# Editing a nanobody against a Stentor acyl carrier protein

The target is acyl carrier protein from Stentor coeruleus.

Target sequence: MWKIALLRRTSSFYNTALMILKKFDRFDAQKYAPEKETTQFGLDSLDTVEFVIAMEDCLKIELTDEEALSINSINQALEMFKKYKTID

Starting nanobody, numbered sequentially along the chain: QVQLVESGGGLVQAGGSLRLSCTASGRTSDIYAMAWFRQAPGKEREFLATVRWSSGSTYYMDSVKGRFTISRDKGKNTVYLQMDSLKPEDTAVYYCTAFDYNSNRFAYWGQGTQVTVSS

Computed backbone of the complex, before any changes:
């Protein structure tokens, strides 16, 4: 259950993130990787803040200032958001 | 559609205070958050602070934390930016914006209000 639930939720997270990323004009899908910093695939720092807010809206999770501003990659976003939705 | 109207800008001496207001009208039920940005001449637009509309929780850029306070009044569909201890480098056009549930973006922007801080 744990491994299956985590994999399903992780896949859903990345799908949601990619859906949002595609809305940014500067997003470069050819350079994209979830471990890369957002600036490496075309987002500037303001785009990154907007991305985090969009993820909060989609996931119904509100991050703290420190958490939201520390996110610079999709993998970092996953680590911050999963603190609020524990996997049983 | 959502319309945003800012007010409260003007000329103020260094060390002074101003309170900006931004009133939303139209389909405001679609708003997740409201935020303030500013843009000084020759510079890129800078994010300052956001308030999540339902919860009232906020977050701030470090550059303004402690000096600026964002708040909202849901009954008036209004967001505020209280700016204290103003410095000449705070001189800019200040923009109110609203994050829309449907587009997942800051889709609505006010016209901007000028804040000028003299030394």
């Amino acid at each position: 259950m744990w491994k299956i639930a985590l994999l399903r939720r992780t896949s859903s997270f990345y799908n949601t993130a990619l859906m949002i990323l595609k809305k940014f004009d500067r997003f470069d899908a050819q350079k994209y990787a979830p471990e890369k910093e957002t600036t490496q695939f075309g987002l500037d720092s303001l785009d990154t803040v907007e991305f985090v807010i969009a993820m909060e809206d989609c996931l119904k999770i509100e991050l703290t200032d420190e958490e939201a501003l520390s996110i610079n990659s999709i993998n970092q976003a996953l680590e911050m958001f999963k603190k609020y939705k524990t996997i049983d | 559609q959502v319309q945003l109207v800012e007010s409260g800008g003007g000329l103020v001496q260094a060390g002074g205070s101003l309170r900006l207001s931004c009133t939303a009208s139209g389909r405001t039920s679609d708003i997740y958050a409201m935020a303030w940005f500013r843009q000084a001449p020759g510079k890129e637009r800078e994010f300052l602070a956001t308030v999540r509309w339902s919860s009232g929780s906020t977050y701030y850029m470090d550059s303004v934390k402690g000096r600026f306070t964002i708040s909202r009044d849901k009954g008036k569909n209004t967001v505020y930016l209280q700016m204290d201890s103003l410095k000449p480098e705070d001189t800019a056009v200040y923009y109110c914006t609203a994050f829309d549930y449907n587009s997942n973006r800051f889709a609505y922007w006010g016209q901007g209000t000028q804040v000028t801080v003299s030394s």

All structures and changes in binding described here were predicted by computer, not measured.

## CDR1 and CDR2

The first mutant put leucine in place of the nanobody's Tyr32 and asparagine in place of Ser55. Tyr32, in CDR1, had rested against the target's Ile53, Glu56 and Asp57 and hydrogen-bonded to Glu56, while Ser55, in CDR2, had bonded to the target's Glu62. The mutant ranked far worse than the starting design. It could not be placed reliably, and neither edit could be blamed individually.

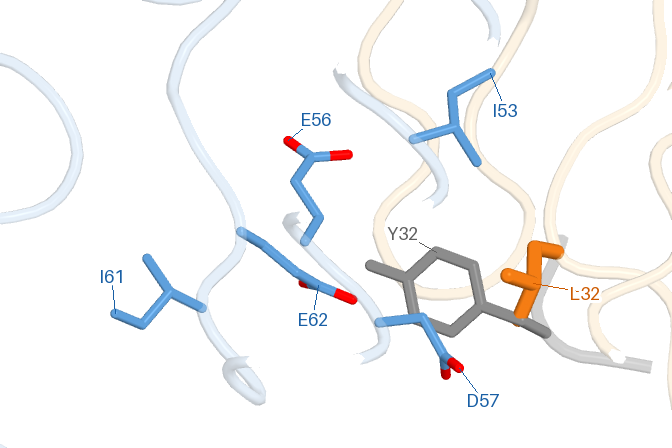
Leucine in place of Tyr32 near Ile53, Glu56 and Asp57, with the old side chain gray, the new one orange and target residues blue. Only one of the repeated predictions is pictured each time, with dashes for its possible hydrogen bonds; only those that persist from model to model count as bonds in the text.

Next came tyrosine in place of Ser57, another CDR2 residue hydrogen-bonded to the target's Glu62. Predicted binding was much weaker. No dependable arrangement emerged, perhaps because a bulky ring could not fit where the small serine had sat.

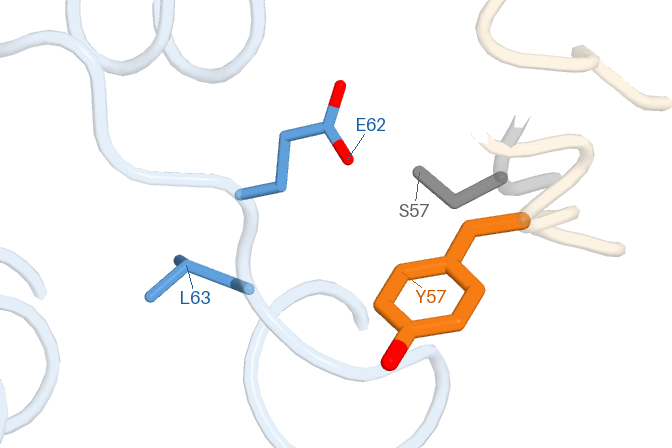
Tyrosine in place of Ser57, with the target's Glu62 and Leu63.

Leucine in place of Ser55 removed the hydroxyl that had bonded to the target's Glu62. Computed binding went down. Leucine still touched Glu62, but a hydrocarbon is probably a poor partner for a carboxylate. The nanobody's Asn104 also lost its bonds to the target's Lys23 and Asp57.

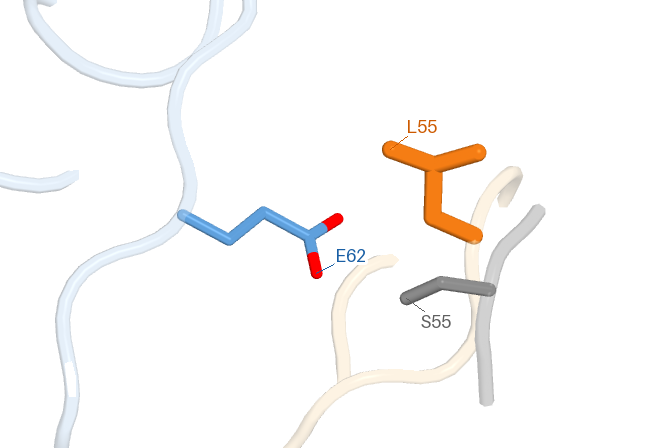
Leucine in place of Ser55, beside the target's Glu62.

## CDR3 and the neighbouring loops

Proline in place of Phe99 took away a CDR3 ring that had lain against the target's Ile53, Ala54 and Asp57. The mutant ranked about the same and was not kept. Proline made no lasting contact and some nearby bonds vanished, but the nanobody's Thr50, Asn102 and Asn104 newly reached the target's Ile53, Lys23 and Ala54, respectively, which may have compensated.

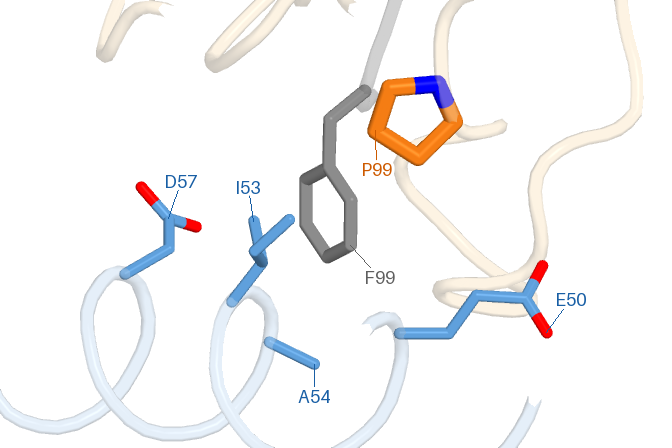
Proline in place of Phe99, with the target's Ile53, Ala54 and Asp57.

Another mutant combined leucine in place of Asn104 with asparagine in place of Arg105. Asn104 had hydrogen-bonded to the target's Lys23 and Asp57. Arg105 had bonded to the target's Lys23 backbone, touched Phe24 and formed a salt bridge with Glu50. The pair was predicted to weaken binding. The complex was too uncertain to interpret, though the loss of polar partners was a plausible cause.

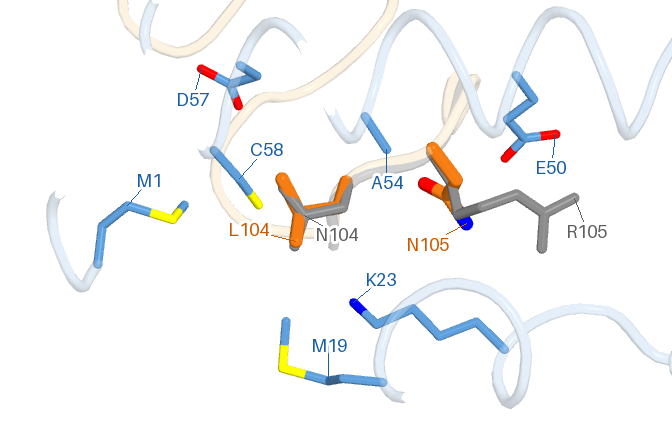
Leucine in place of Asn104 and asparagine in place of Arg105, near the target's Lys23, Glu50 and Asp57.

Tyrosine in place of Arg52 was paired with aspartate in place of Asn104, the partner of the target's Lys23 and Asp57. Arg52, in CDR2, had made a salt bridge with the target's Glu56, touched Glu62 and bonded to the Leu63 backbone. This mutant ranked lower. Tyrosine hydrogen-bonded to Glu56 but lost the salt bridge and backbone bond, while aspartate touched the target's Ala54 and brought negative charge close to Asp57. Either edit could have hurt on this acidic surface.

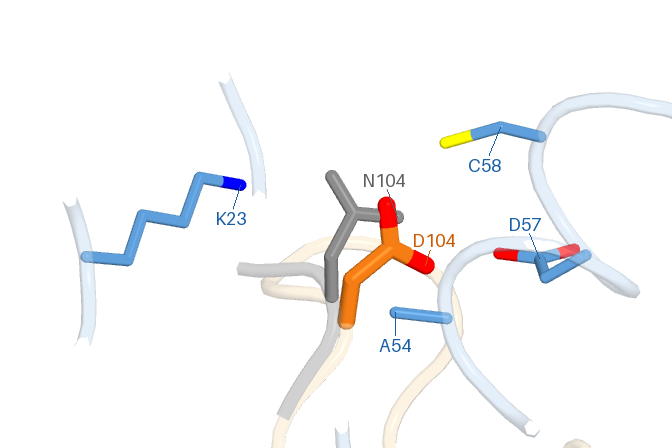
Aspartate in place of Asn104, with the target's Lys23, Ala54 and Asp57.

The following mutant carried lysine in place of both Tyr32 and Phe106. Tyr32 had covered the target's Ile53, Glu56 and Asp57. Phe106, in CDR3, had touched the target's Glu50 and Ile53 and bonded to Glu50 through its backbone. Computed binding fell sharply. The nanobody found no convincing position, suggesting that added positive charge was not enough, even near acidic residues.

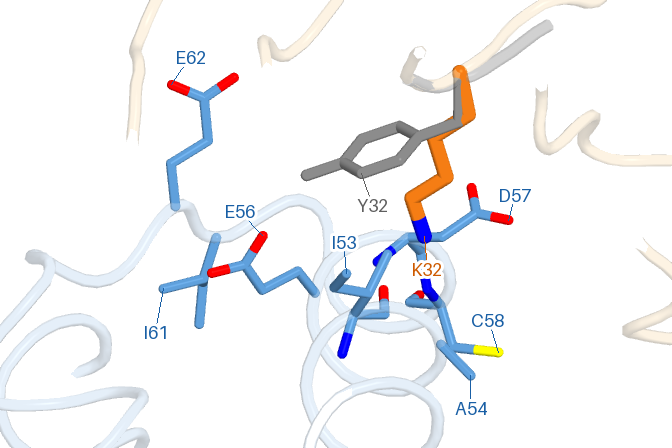
Lysine in place of Tyr32, overlaid on the earlier design's pose, near the target's Ile53, Glu56 and Asp57.

Phenylalanine in place of Arg52 came with methionine in place of Phe99, altering the salt bridge to the target's Glu56 and the contact with Ile53, Ala54 and Asp57. The mutant ranked much lower and gave no trustworthy structure. Since proline had been tolerated at 99, losing the arginine was the likelier cause, though this was not isolated.

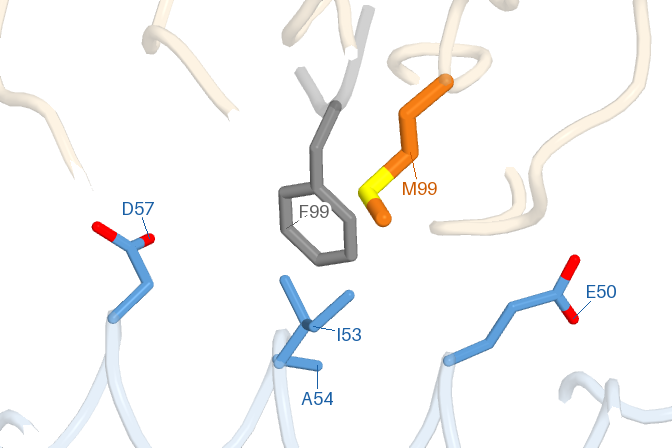
Methionine in place of Phe99, with the target's Ile53, Ala54 and Asp57.

Phenylalanine in place of Tyr32 and threonine in place of Ser55 made small changes to residues hydrogen-bonded to the target's Glu56 and Glu62, respectively. Predicted binding was far weaker. With no reliable complex, contacts offered no explanation. Tyr32's bond to Glu56 had disappeared without evident cost in the proline mutant, so its loss alone seemed insufficient.

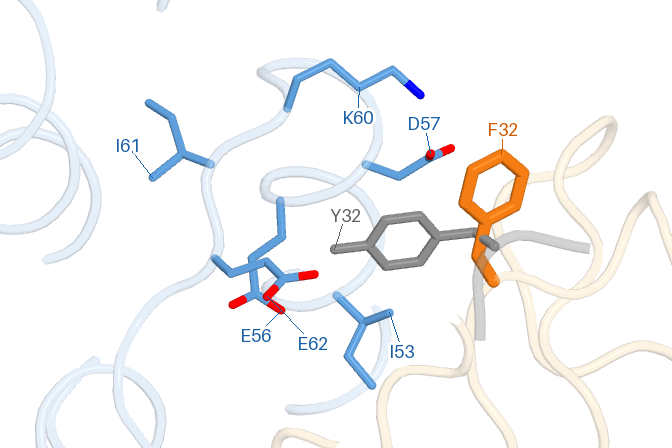
Phenylalanine in place of Tyr32, near the target's Ile53, Glu56 and Asp57.

Tyrosine in place of Arg105 changed only the residue spanning the target's Lys23, Phe24 and Glu50. It was predicted to weaken binding greatly. The placement became uncertain, probably because a neutral ring could not replace the salt bridge to Glu50.

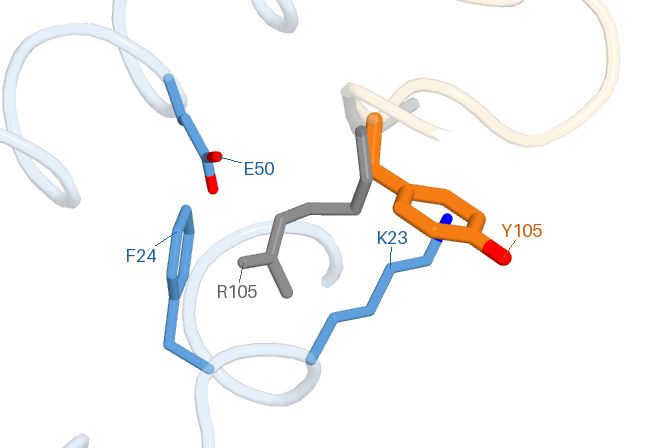
Tyrosine in place of Arg105, with the target's Lys23, Phe24 and Glu50.

## Residues facing the target's helices

Leucine in place of Tyr59 altered a CDR2 residue lying against the target's Ile53, Asp65 and Ala68. The mutant ranked better, replacing the starting sequence as the best design so far. Leucine kept the Asp65 and Ala68 contacts and gave up Ile53. A smaller nonpolar side chain may have fitted more comfortably, although the contacts showed no obvious gain.

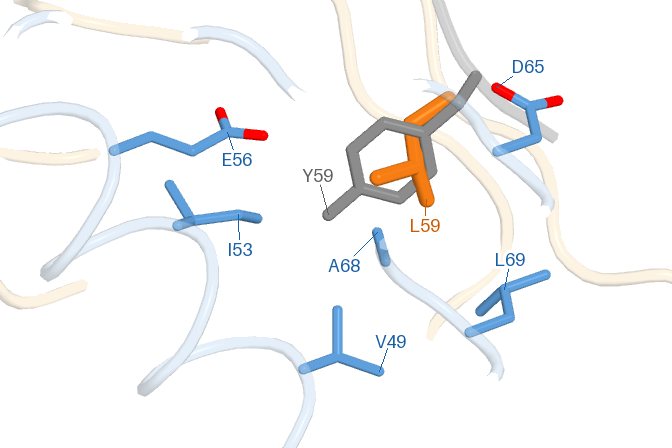
Leucine in place of Tyr59, with the target's Ile53, Asp65, Ala68 and Leu69.

With Leu59 retained, the next mutant added lysine in place of Arg52 and threonine in place of Phe106. Arg52 had engaged the target's Glu56, Glu62 and Leu63, and Phe106 its Glu50 and Ile53. Computed binding went up, and both edits entered the best design so far.

Lysine formed salt bridges with Glu56 and Glu62, while threonine had no persistent contact. The nanobody shifted: its framework Arg45 gained a salt bridge with the target's Asp44, albeit near the like-charged Arg26, and its Glu44 no longer sat close to that aspartate. Its Tyr32 reached the target's Ala54, though Tyr32 and Ser55 lost their hydrogen bonds. Better charge matching may have helped, but this mutant could not separate the edits.

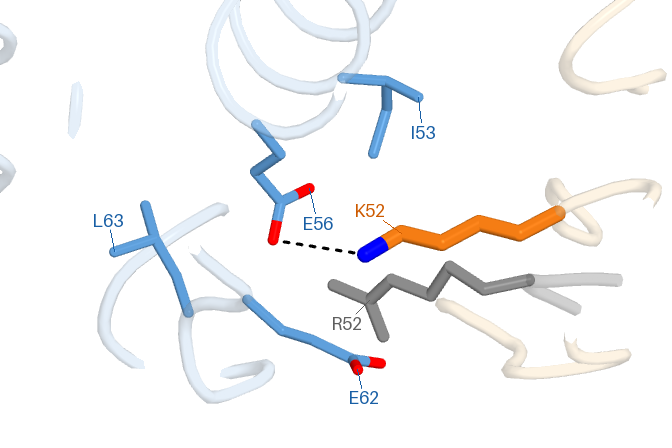
Lysine in place of Arg52, with the target's Glu56, Glu62 and Leu63.

On this background came phenylalanine in place of Tyr32, which now touched the target's Ile53, Ala54 and Asp57, and tyrosine in place of Ser57, still bonded to the target's Glu62. The mutant ranked far worse and could not be positioned with confidence. Tyrosine at 57 had been very costly alone and might explain the whole drop.

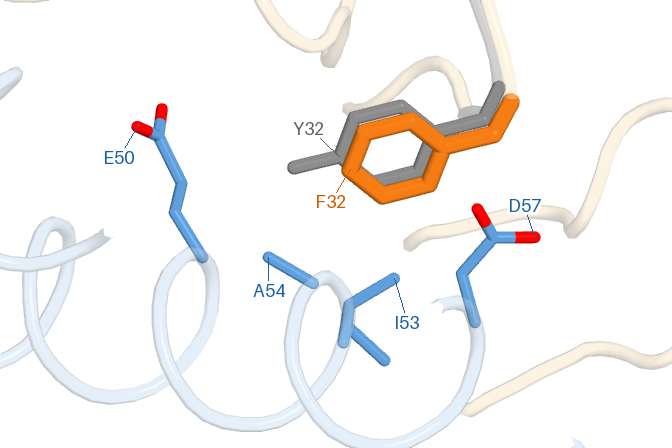
Phenylalanine in place of Tyr32, with the target's Ile53, Ala54 and Asp57.

## Beside the target's Asp57 and Glu56

Threonine in place of Tyr101 removed a CDR3 side chain that, in the best design so far, touched and hydrogen-bonded to the target's Asp57; its backbone bonded to the target's Lys23. Predicted binding was essentially unchanged, and the edit was dropped. Only the backbone bond survived, suggesting that the Asp57 contact contributed little.

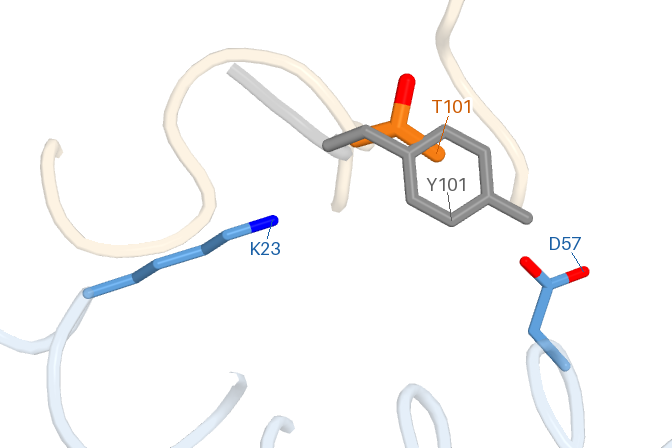
Threonine in place of Tyr101, with the target's Lys23 and Asp57.

Serine in place of Tyr101 trimmed the same partner of the target's Asp57 further. It ranked about level, so tyrosine stayed. The Lys23 bond again persisted, as expected for a contact made by the backbone.

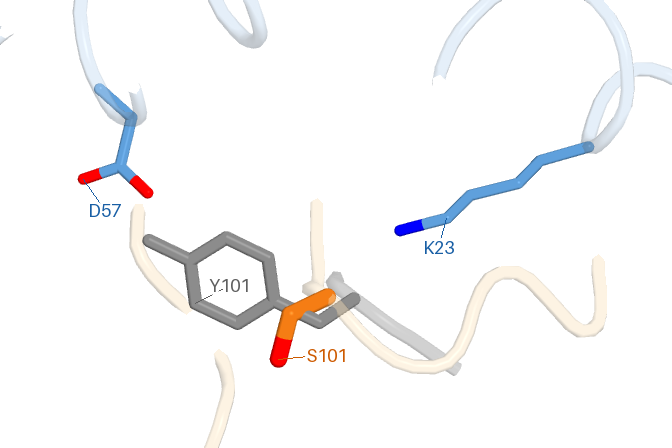
Serine in place of Tyr101, with the target's Lys23 and Asp57.

Arginine in place of Lys52 restored the original residue where lysine had bridged the target's Glu56 and Glu62. Predicted binding was stronger, and the edit was kept. Arginine held the Glu56 salt bridge, touched Glu62 and regained the bond to the target's Leu63 backbone, while the nanobody's Ser55 bonded to Glu62 again. Its broad guanidinium group probably served this site better than lysine's amine.

This mutant differed from the Leu59 design only by Thr106, so the earlier gain could now be traced to that edit. Removing the phenylalanine ring may have let the nanobody settle differently.

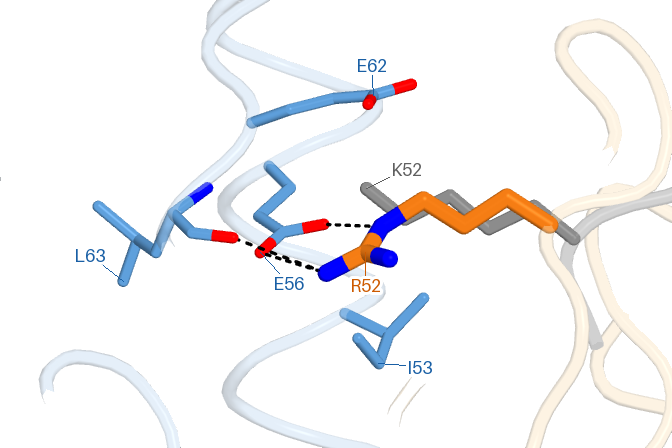
Arginine in place of Lys52, with the target's Glu56, Glu62 and Leu63.

## What the target wants

The best design overall carried leucine in place of Tyr59 and threonine in place of Phe106. It ranked far better than the start, with a confidently predicted interface.

Final sequence: QVQLVESGGGLVQAGGSLRLSCTASGRTSDIYAMAWFRQAPGKEREFLATVRWSSGSTLYMDSVKGRFTISRDKGKNTVYLQMDSLKPEDTAVYYCTAFDYNSNRTAYWGQGTQVTVSS

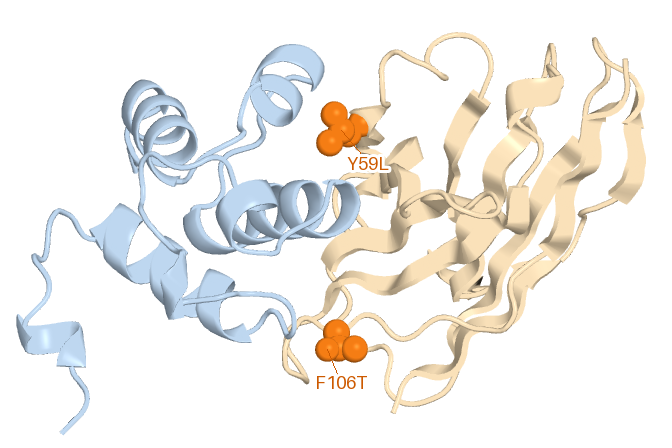
The final complex, with the target pale blue, the nanobody pale orange and side chains differing from the start as orange spheres.

The predictions favored arginine at nanobody positions 52 and 105, paired with the target's Glu56 and Glu50, and small serines at 55 and 57 beside its Glu62. They preferred leucine to tyrosine at 59, and threonine to phenylalanine at 106. In the final model, the nanobody's Phe37, Phe47, Thr50, Met61 and Phe99 covered the target's nonpolar Leu46, Val49, Ile53 and Leu69, while its Arg45 and Lys65 met the target's Asp44, Asp47 and Asp65. Of these, only Phe99 was edited.

Position 101 tolerated small polar residues, and 99 tolerated proline in the starting design. Tyr32 seemed safest left alone, although it was never changed by itself. The predictions argued against aromatic rings replacing either arginine, bulky residues at 55 or 57 and, less certainly, a negative charge at 104 beside the target's Asp57.